The surface covered by this binder was a patch of helices and loops, rich in lysine and arginine, with aromatic side chains among them and a basic tail alongside. It belonged to a phage integrase N-terminal SAM-like domain-containing protein from Xenorhabdus.

The target sequence was: MSRGKNNMLHTAEAHSWEALLEEYFFSHILRPDTEWSYRKVTRGFIRFMGEAASPAQITHRDVLRWRRHLLVEKKQSSHTWNNKVAHLRAIFNFGMAQKLLPHTDNPFNHAVVKKEKKKKKILSQ

The starting design, an 89-residue minibinder, was: MESLEEAFEKFNSSLENASDAEDAERAYDILREAIDERFGDLSDEDKFALLRLFVDYDDEDFDPEKELKQVGISEEDFEEFLREAGFIE

Predicted complex (target, then binder):
Amino acid sequence: MSRGKNNMLHTAEAHSWEALLEEYFFSHILRPDTEWSYRKVTRGFIRFMGEAASPAQITHRDVLRWRRHLLVEKKQSSHTWNNKVAHLRAIFNFGMAQKLLPHTDNPFNHAVVKKEKKKKKILSQ
Amino acid sequence: MESLEEAFEKFNSSLENASDAEDAERAYDILREAIDERFGDLSDEDKFALLRLFVDYDDEDFDPEKELKQVGISEEDFEEFLREAGFIE
Repeated sequence: MSRGKNNMLHTAEAHSWEALLEEYFFSHILRPDTEWSYRKVTRGFIRFMGEAASPAQITHRDVLRWRRHLLVEKKQSSHTWNNKVAHLRAIFNFGMAQKLLPHTDNPFNHAVVKKEKKKKKILSQ
Repeated sequence: MESLEEAFEKFNSSLENASDAEDAERAYDILREAIDERFGDLSDEDKFALLRLFVDYDDEDFDPEKELKQVGISEEDFEEFLREAGFIE
């Protein structure tokens, strides 16, 4: 408390996706296509969750619901899903390490699935 | 010489194991290098368009005709890209 003006190491507690992403891209020098991929994947998750869901409120169950939606309903391939998980896991690892997110365990951990053989594959039985 | 299909598999494995931004950049380098090797005469913008199309291939919102219009890549070049990557025959 003596550092009551402790600047809020807890500032930018990411009550919004925009704030989280701004910190992520400020802290990393990414090429435009890599940044594009992160933004696209995040936007897809936000669209699934709805604009009202903040990143701090995301749970592992939310991630599993998204997995079922994409793999079962939308029929995306397992490697496309695993890649989406990797993007959001990296963002959440960063947010947790920077104290921007309250999680003690990354909700995107343990969400990848066993890959199909050689994808040809995406259409395989 | 590594096929585009093999490069895509390496990209996916590398990205799946990524834990931070630098890991992700290394994964995307694999795909960028494969595109450069096969389509080195395309502009950087067109190579970026190919990378996006390749990554989004099986996304339900993906519309290849719309995407190809935006970036000036012929439908034949795109079909050859998909065929070489193993997505179509």

All structures and binding effects here were computed, and it would take experiments to confirm them. Each round edited the baseline, meaning the best design so far, and was judged against it.

Round one tried A18E+R52K. The backbone of binder loop residue A18 hydrogen-bonded to target R89, while R52, in helix 3, lay against target W36. The variant ranked far lower. K52 still met W36, but E18 made no lasting contact, and the binder shifted, losing helix 1 hydrogen bonds to target N83 and K115. The loop may have accommodated glutamate poorly, though neither edit was tested alone.

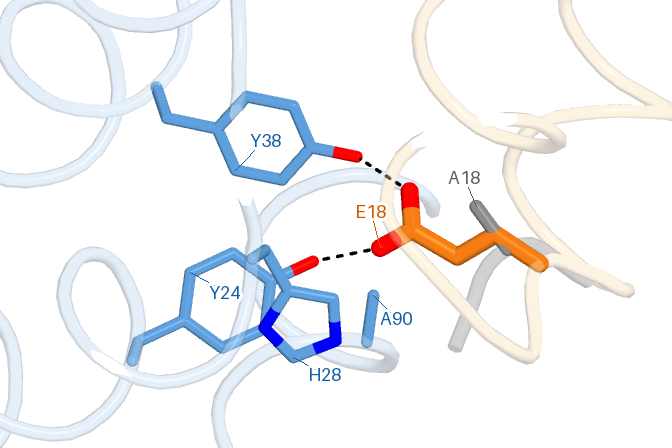
A18E is shown near target Y24, H28, Y38 and A90, with the old binder laid onto the new pose, the old side chain gray, the new one orange and target residues blue. Only one of the repeated predictions is pictured each time, with dashes for its possible hydrogen bonds; a bond that most other predictions lack is treated as absent in the text.

Round two made A21R+R32L in helix 2. A21 touched target Y24 and H28, and R32 formed a salt bridge with target D33 and a hydrogen bond with T34, despite the like charge of target R31 nearby. This pair underperformed badly in silico, and the binder could not be placed reliably. Crowding at position 21 or loss of the polar contacts at 32 could have been responsible.

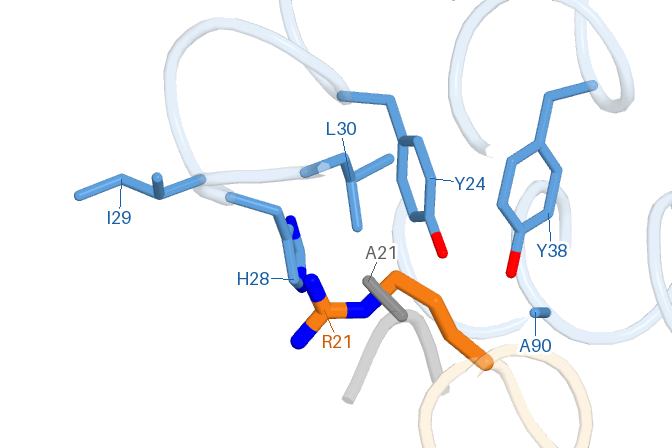
A21R is shown among target Y24, H28, I29, L30, Y38 and A90.

Round three tested E60L, at a binder loop glutamate that formed a salt bridge with target K74. The design ranked lower. Leucine still rested against the lysine, suggesting that the charge pairing had supplied something nonpolar contact could not replace.

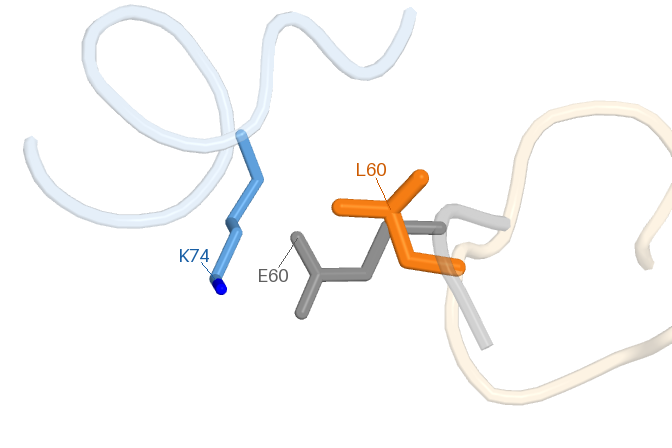
E60L appears beside target K74.

Round four combined E9S+E25R. E9, in helix 1, paired with target K118. E25, in helix 2, nestled against target L30, R31 and T34, hydrogen-bonding to T34 and the R31 backbone. The result ranked far lower, with no dependable binding arrangement. Arginine cannot accept hydrogen bonds as a carboxylate does, and both edits made the binder less negative against a basic surface, which probably hurt.

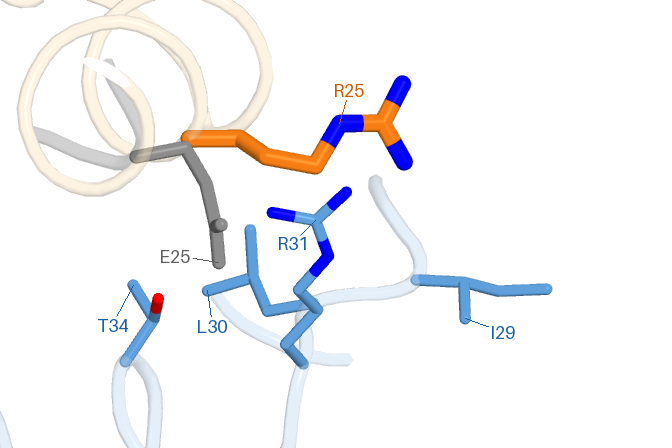
E25R is drawn with target I29, L30, R31 and T34.

Round five brought L15T+S19F. L15, in helix 1, sat against target N83, A86 and H87, and the backbone of loop residue S19 hydrogen-bonded to target N93. The variant underperformed by a wide margin in silico, and its placement was uncertain. Shortening leucine to a polar threonine plausibly cost packing, although the phenylalanine could also have interfered.

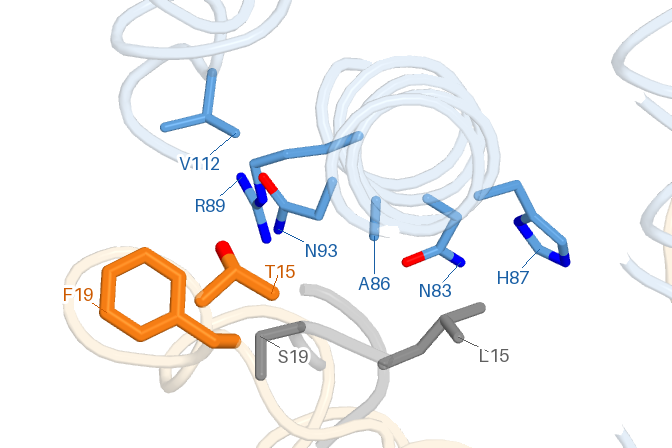
L15T+S19F is laid onto the earlier design's pose, near target N83, A86, H87, R89 and N93.

Round six paired E25D+F48D, changing the glutamate bonded to target R31 and T34 and a helix 3 phenylalanine lying on target D33 and W36. It ranked lower. D25 kept the glutamate's contacts in a shifted pose, whereas D48 lost W36 and put its negative charge beside D33. Repulsion and lost aromatic packing were likely costs.

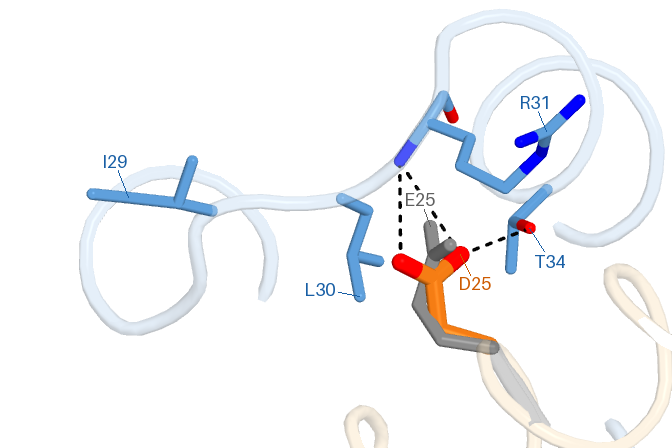
E25D is shown against target I29, L30, R31 and T34.

Round seven changed the same two binder residues, with the same starting contacts, through E25D+F48W. This design also underperformed in silico. The binder moved, D25 kept its hydrogen bonds but lost packing against target T34, and W48 touched target D33 without W36. Either the shorter acid or the loss of phenylalanine could have explained both rounds.

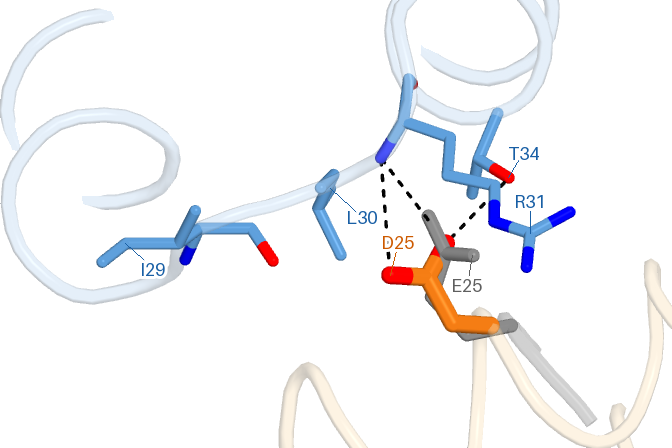
E25D in this variant is drawn beside target I29, L30, R31 and T34.

Round eight tried N12V+L51M. N12, in helix 1, touched target H79 and hydrogen-bonded to N83, while L51, in helix 3, leaned on target D33. The pair ranked lower. V12 only grazed N83, M51 scarcely reached D33, and binder S13 lost its bond to target K115, suggesting a looser fit at both sites.

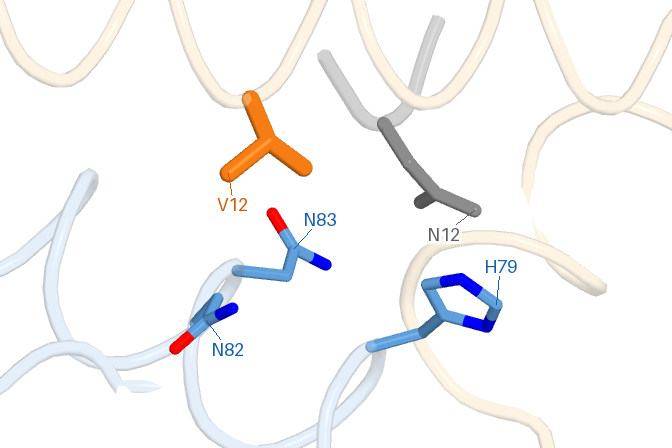
N12V appears with target H79, N82 and N83.

Round nine made E9Q+R32E, at the binder's salt bridges to target K118 and D33 respectively. It ranked far lower, and no trustworthy complex emerged. Both charge pairs were presumably lost, and a glutamate at 32 may also have repelled D33.

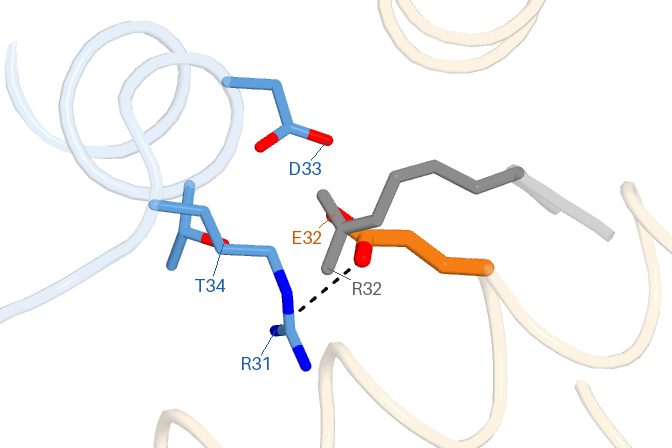
R32E is shown near target R31, D33 and T34.

Round ten introduced S13Y+Y28N. S13, in helix 1, hydrogen-bonded to target K115. Y28, in helix 2, lay against target T34, S37 and H87 and hydrogen-bonded to the latter two. In silico, the variant underperformed severely. Neither new residue held a contact, and the binder shifted. Asparagine was probably too short to span the target helices as tyrosine had, though S13Y may have contributed.

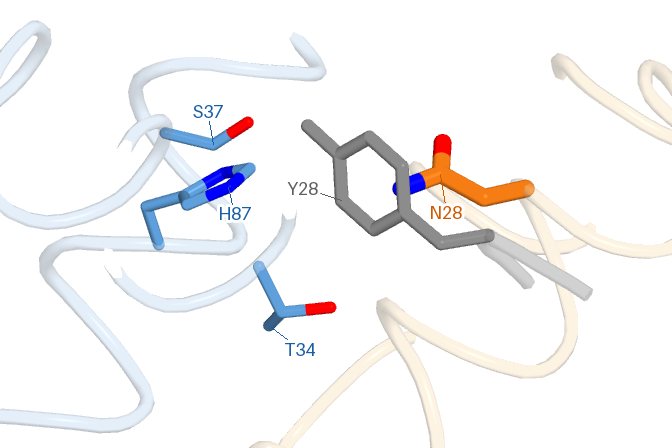
Y28N is drawn with target T34, S37 and H87.

Round eleven tested E5Y+G86A. E5, in helix 1, brushed target K118, and G86, in the binder's terminal loop, skimmed target K120 and K121. The ranking was essentially unchanged, so the starting design remained the baseline. Y5 lay along target K118 and K119, hydrogen-bonding to the K119 backbone, and A86 grazed target I122. Loss of the bond from binder S19 to target N93 may have offset those gains.

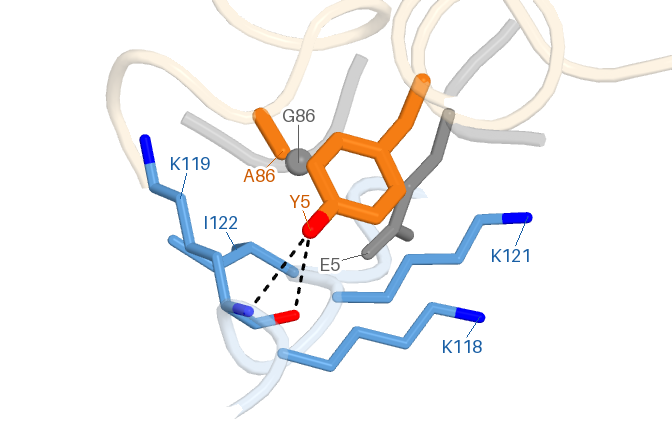
E5Y+G86A is shown alongside target K118, K119, K121 and I122.

Round twelve applied E9G+E60Q to the glutamates paired with target K118 and K74. The design ranked lower. G9 made no persistent contact, while Q60 still touched K74 and hydrogen-bonded to its backbone. Lost charge pairing again offered an explanation, and glycine may also have destabilized helix 1.

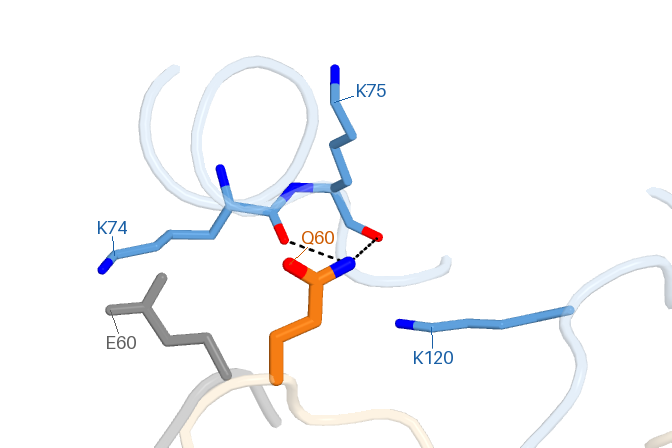
E60Q appears near target K74, K75 and K120.

Round thirteen made the single edit F39Y, at a binder loop position with no regular target contact. It outperformed the baseline in silico and was carried forward. Tyrosine made no regular contact either, so the interface did not explain the gain.

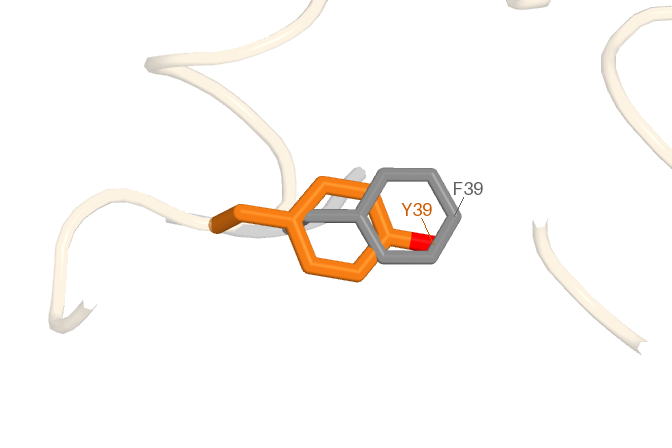
F39Y is shown with no target residue close enough to draw.

Round fourteen added S19E+D56E. S19 met target N93 through its backbone, and D56, in helix 3, touched target W36 and formed a salt bridge with K40. The variant ranked higher and became the baseline. E19 kept the backbone bond and added a side-chain hydrogen bond to N93 and a salt bridge with target R89. E56 stayed against W36 and K40 without the salt bridge, and binder F87 gained a backbone hydrogen bond with target K121. The new E19 contacts were a plausible source of the gain, but the edits were not separated.

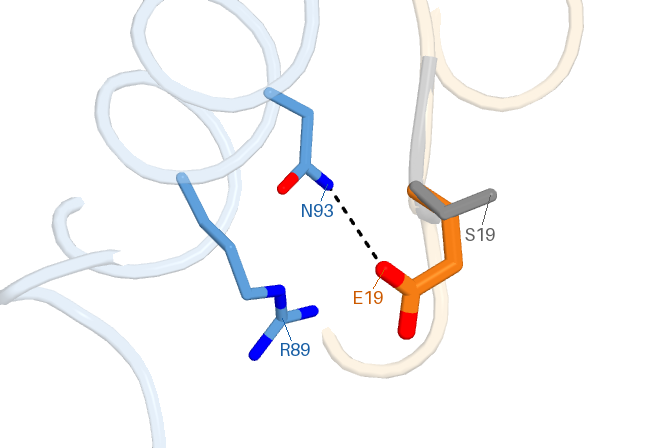
S19E is drawn beside target R89 and N93.

Round fifteen tried E5L+R32F. In this baseline, E5 formed salt bridges with target K118 and K120, and R32 still engaged target R31, D33 and T34. The result ranked far lower. L5 lost steady contact with the target, and F32 kept only the packing against R31. Nonpolar side chains apparently could not stand in for the charged ones at one or both sites.

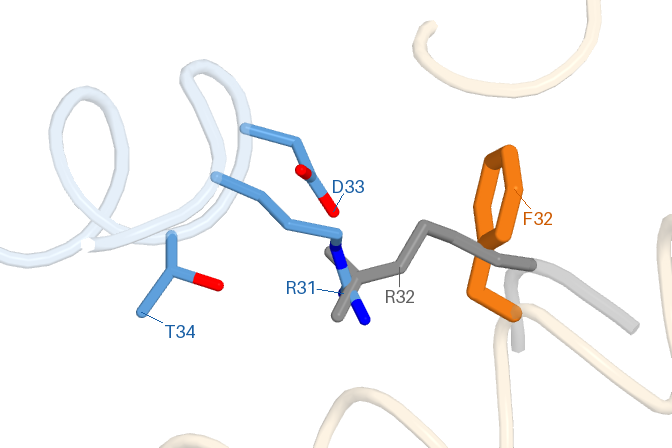
R32F appears with target R31, D33 and T34.

Round sixteen combined N12T+E56W. N12 contacted target H79 and N83, and E56 rested on target W36 and K40. This design outperformed the baseline in silico, and both edits were kept. T12 made only glancing contacts, but W56 reached across target W36, S37, K40 and V41 on one helix to T80, N83, K84 and H87 on another, hydrogen-bonding to S37. Filling that groove with a large ring seemed the likeliest benefit, although W56 was not introduced alone.

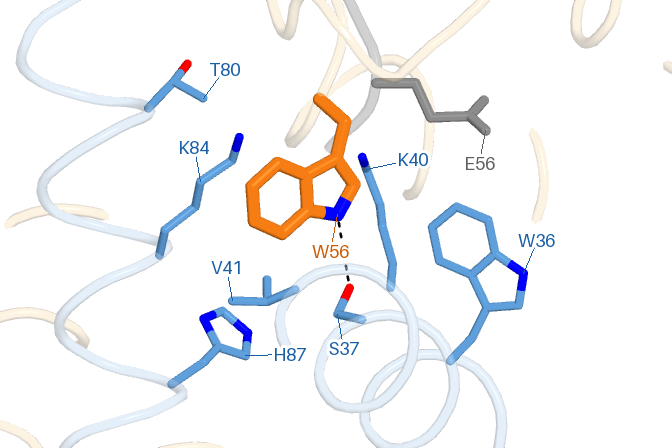
E56W is shown among target W36, S37, K40, V41, T80, K84 and H87.

Round seventeen made E25Y+D58Q. E25 still hydrogen-bonded to target R31 and T34, as loop residue D58 did to target S77 and T80. The pair ranked far lower. Y25 merely lay against R31, Q58 hardly reached its partners, and helix 2 lost a hydrogen bond to target Y24 and packing against Y38. The two carboxylates had probably helped hold the binder in register.

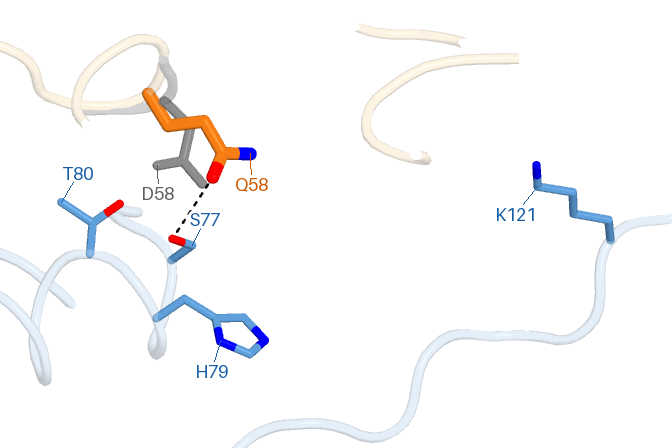
D58Q is drawn near target S77, H79, T80 and K121.

Round eighteen tested W56F+F87W. W56 spanned the groove, while F87, in the terminal loop, touched target K118 and paired backbones with K121. The variant underperformed in silico. F56 kept target W36, S37, K40 and V41 but lost the opposite helix and the S37 hydrogen bond. W87 left the target's tail and only brushed S77 and H79. Either loss could have accounted for the drop.

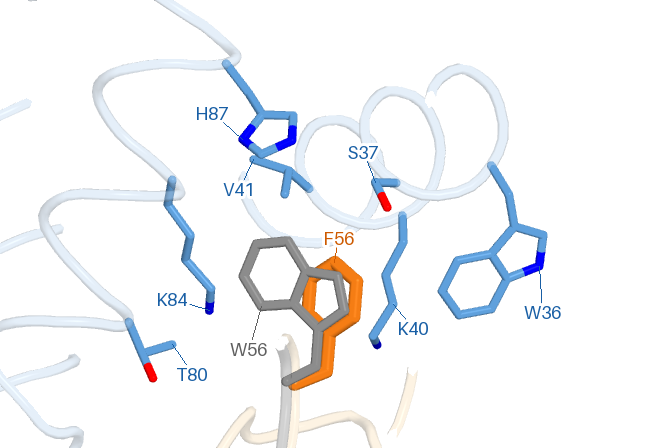
W56F appears among target W36, S37, K40, V41, T80, K84 and H87.

The best design overall came from round sixteen and carried N12T+S19E+F39Y+D56W relative to the start. It ranked far higher than the starting design, with a confidently predicted interface.

Its sequence was: MESLEEAFEKFTSSLENAEDAEDAERAYDILREAIDERYGDLSDEDKFALLRLFVWYDDEDFDPEKELKQVGISEEDFEEFLREAGFIE

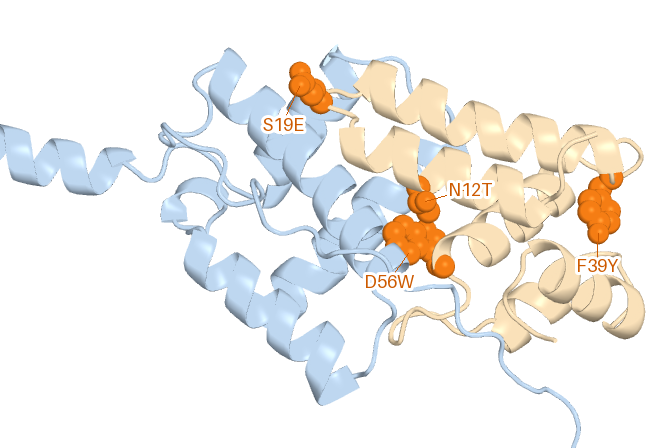
The whole final complex is shown with the target pale blue, the binder pale orange and the side chains that differ from the start as orange spheres.

What, then, did this target want from a binder? The predictions favored large side chains across its helices: tryptophan at binder position 56 in the groove, tyrosine at 28 between target S37 and H87, leucine at 15 against target A86 and H87, and phenylalanine at 48 on target W36. Around these, they favored glutamate at 25 and aspartate at 58 as hydrogen-bond acceptors, arginine at 32 facing target D33, and acids at 19 and 60 near basic target residues, although those last two salt bridges did not persist in the final model. Tyrosine at 39 helped for no visible reason.

The predictions disfavored designs that reversed or removed those interface charges, shrank the central side chains, or put long charged residues in place of the binder's alanines at 18 and 21. Since most edits came in pairs, most of these preferences for individual positions remained inferences.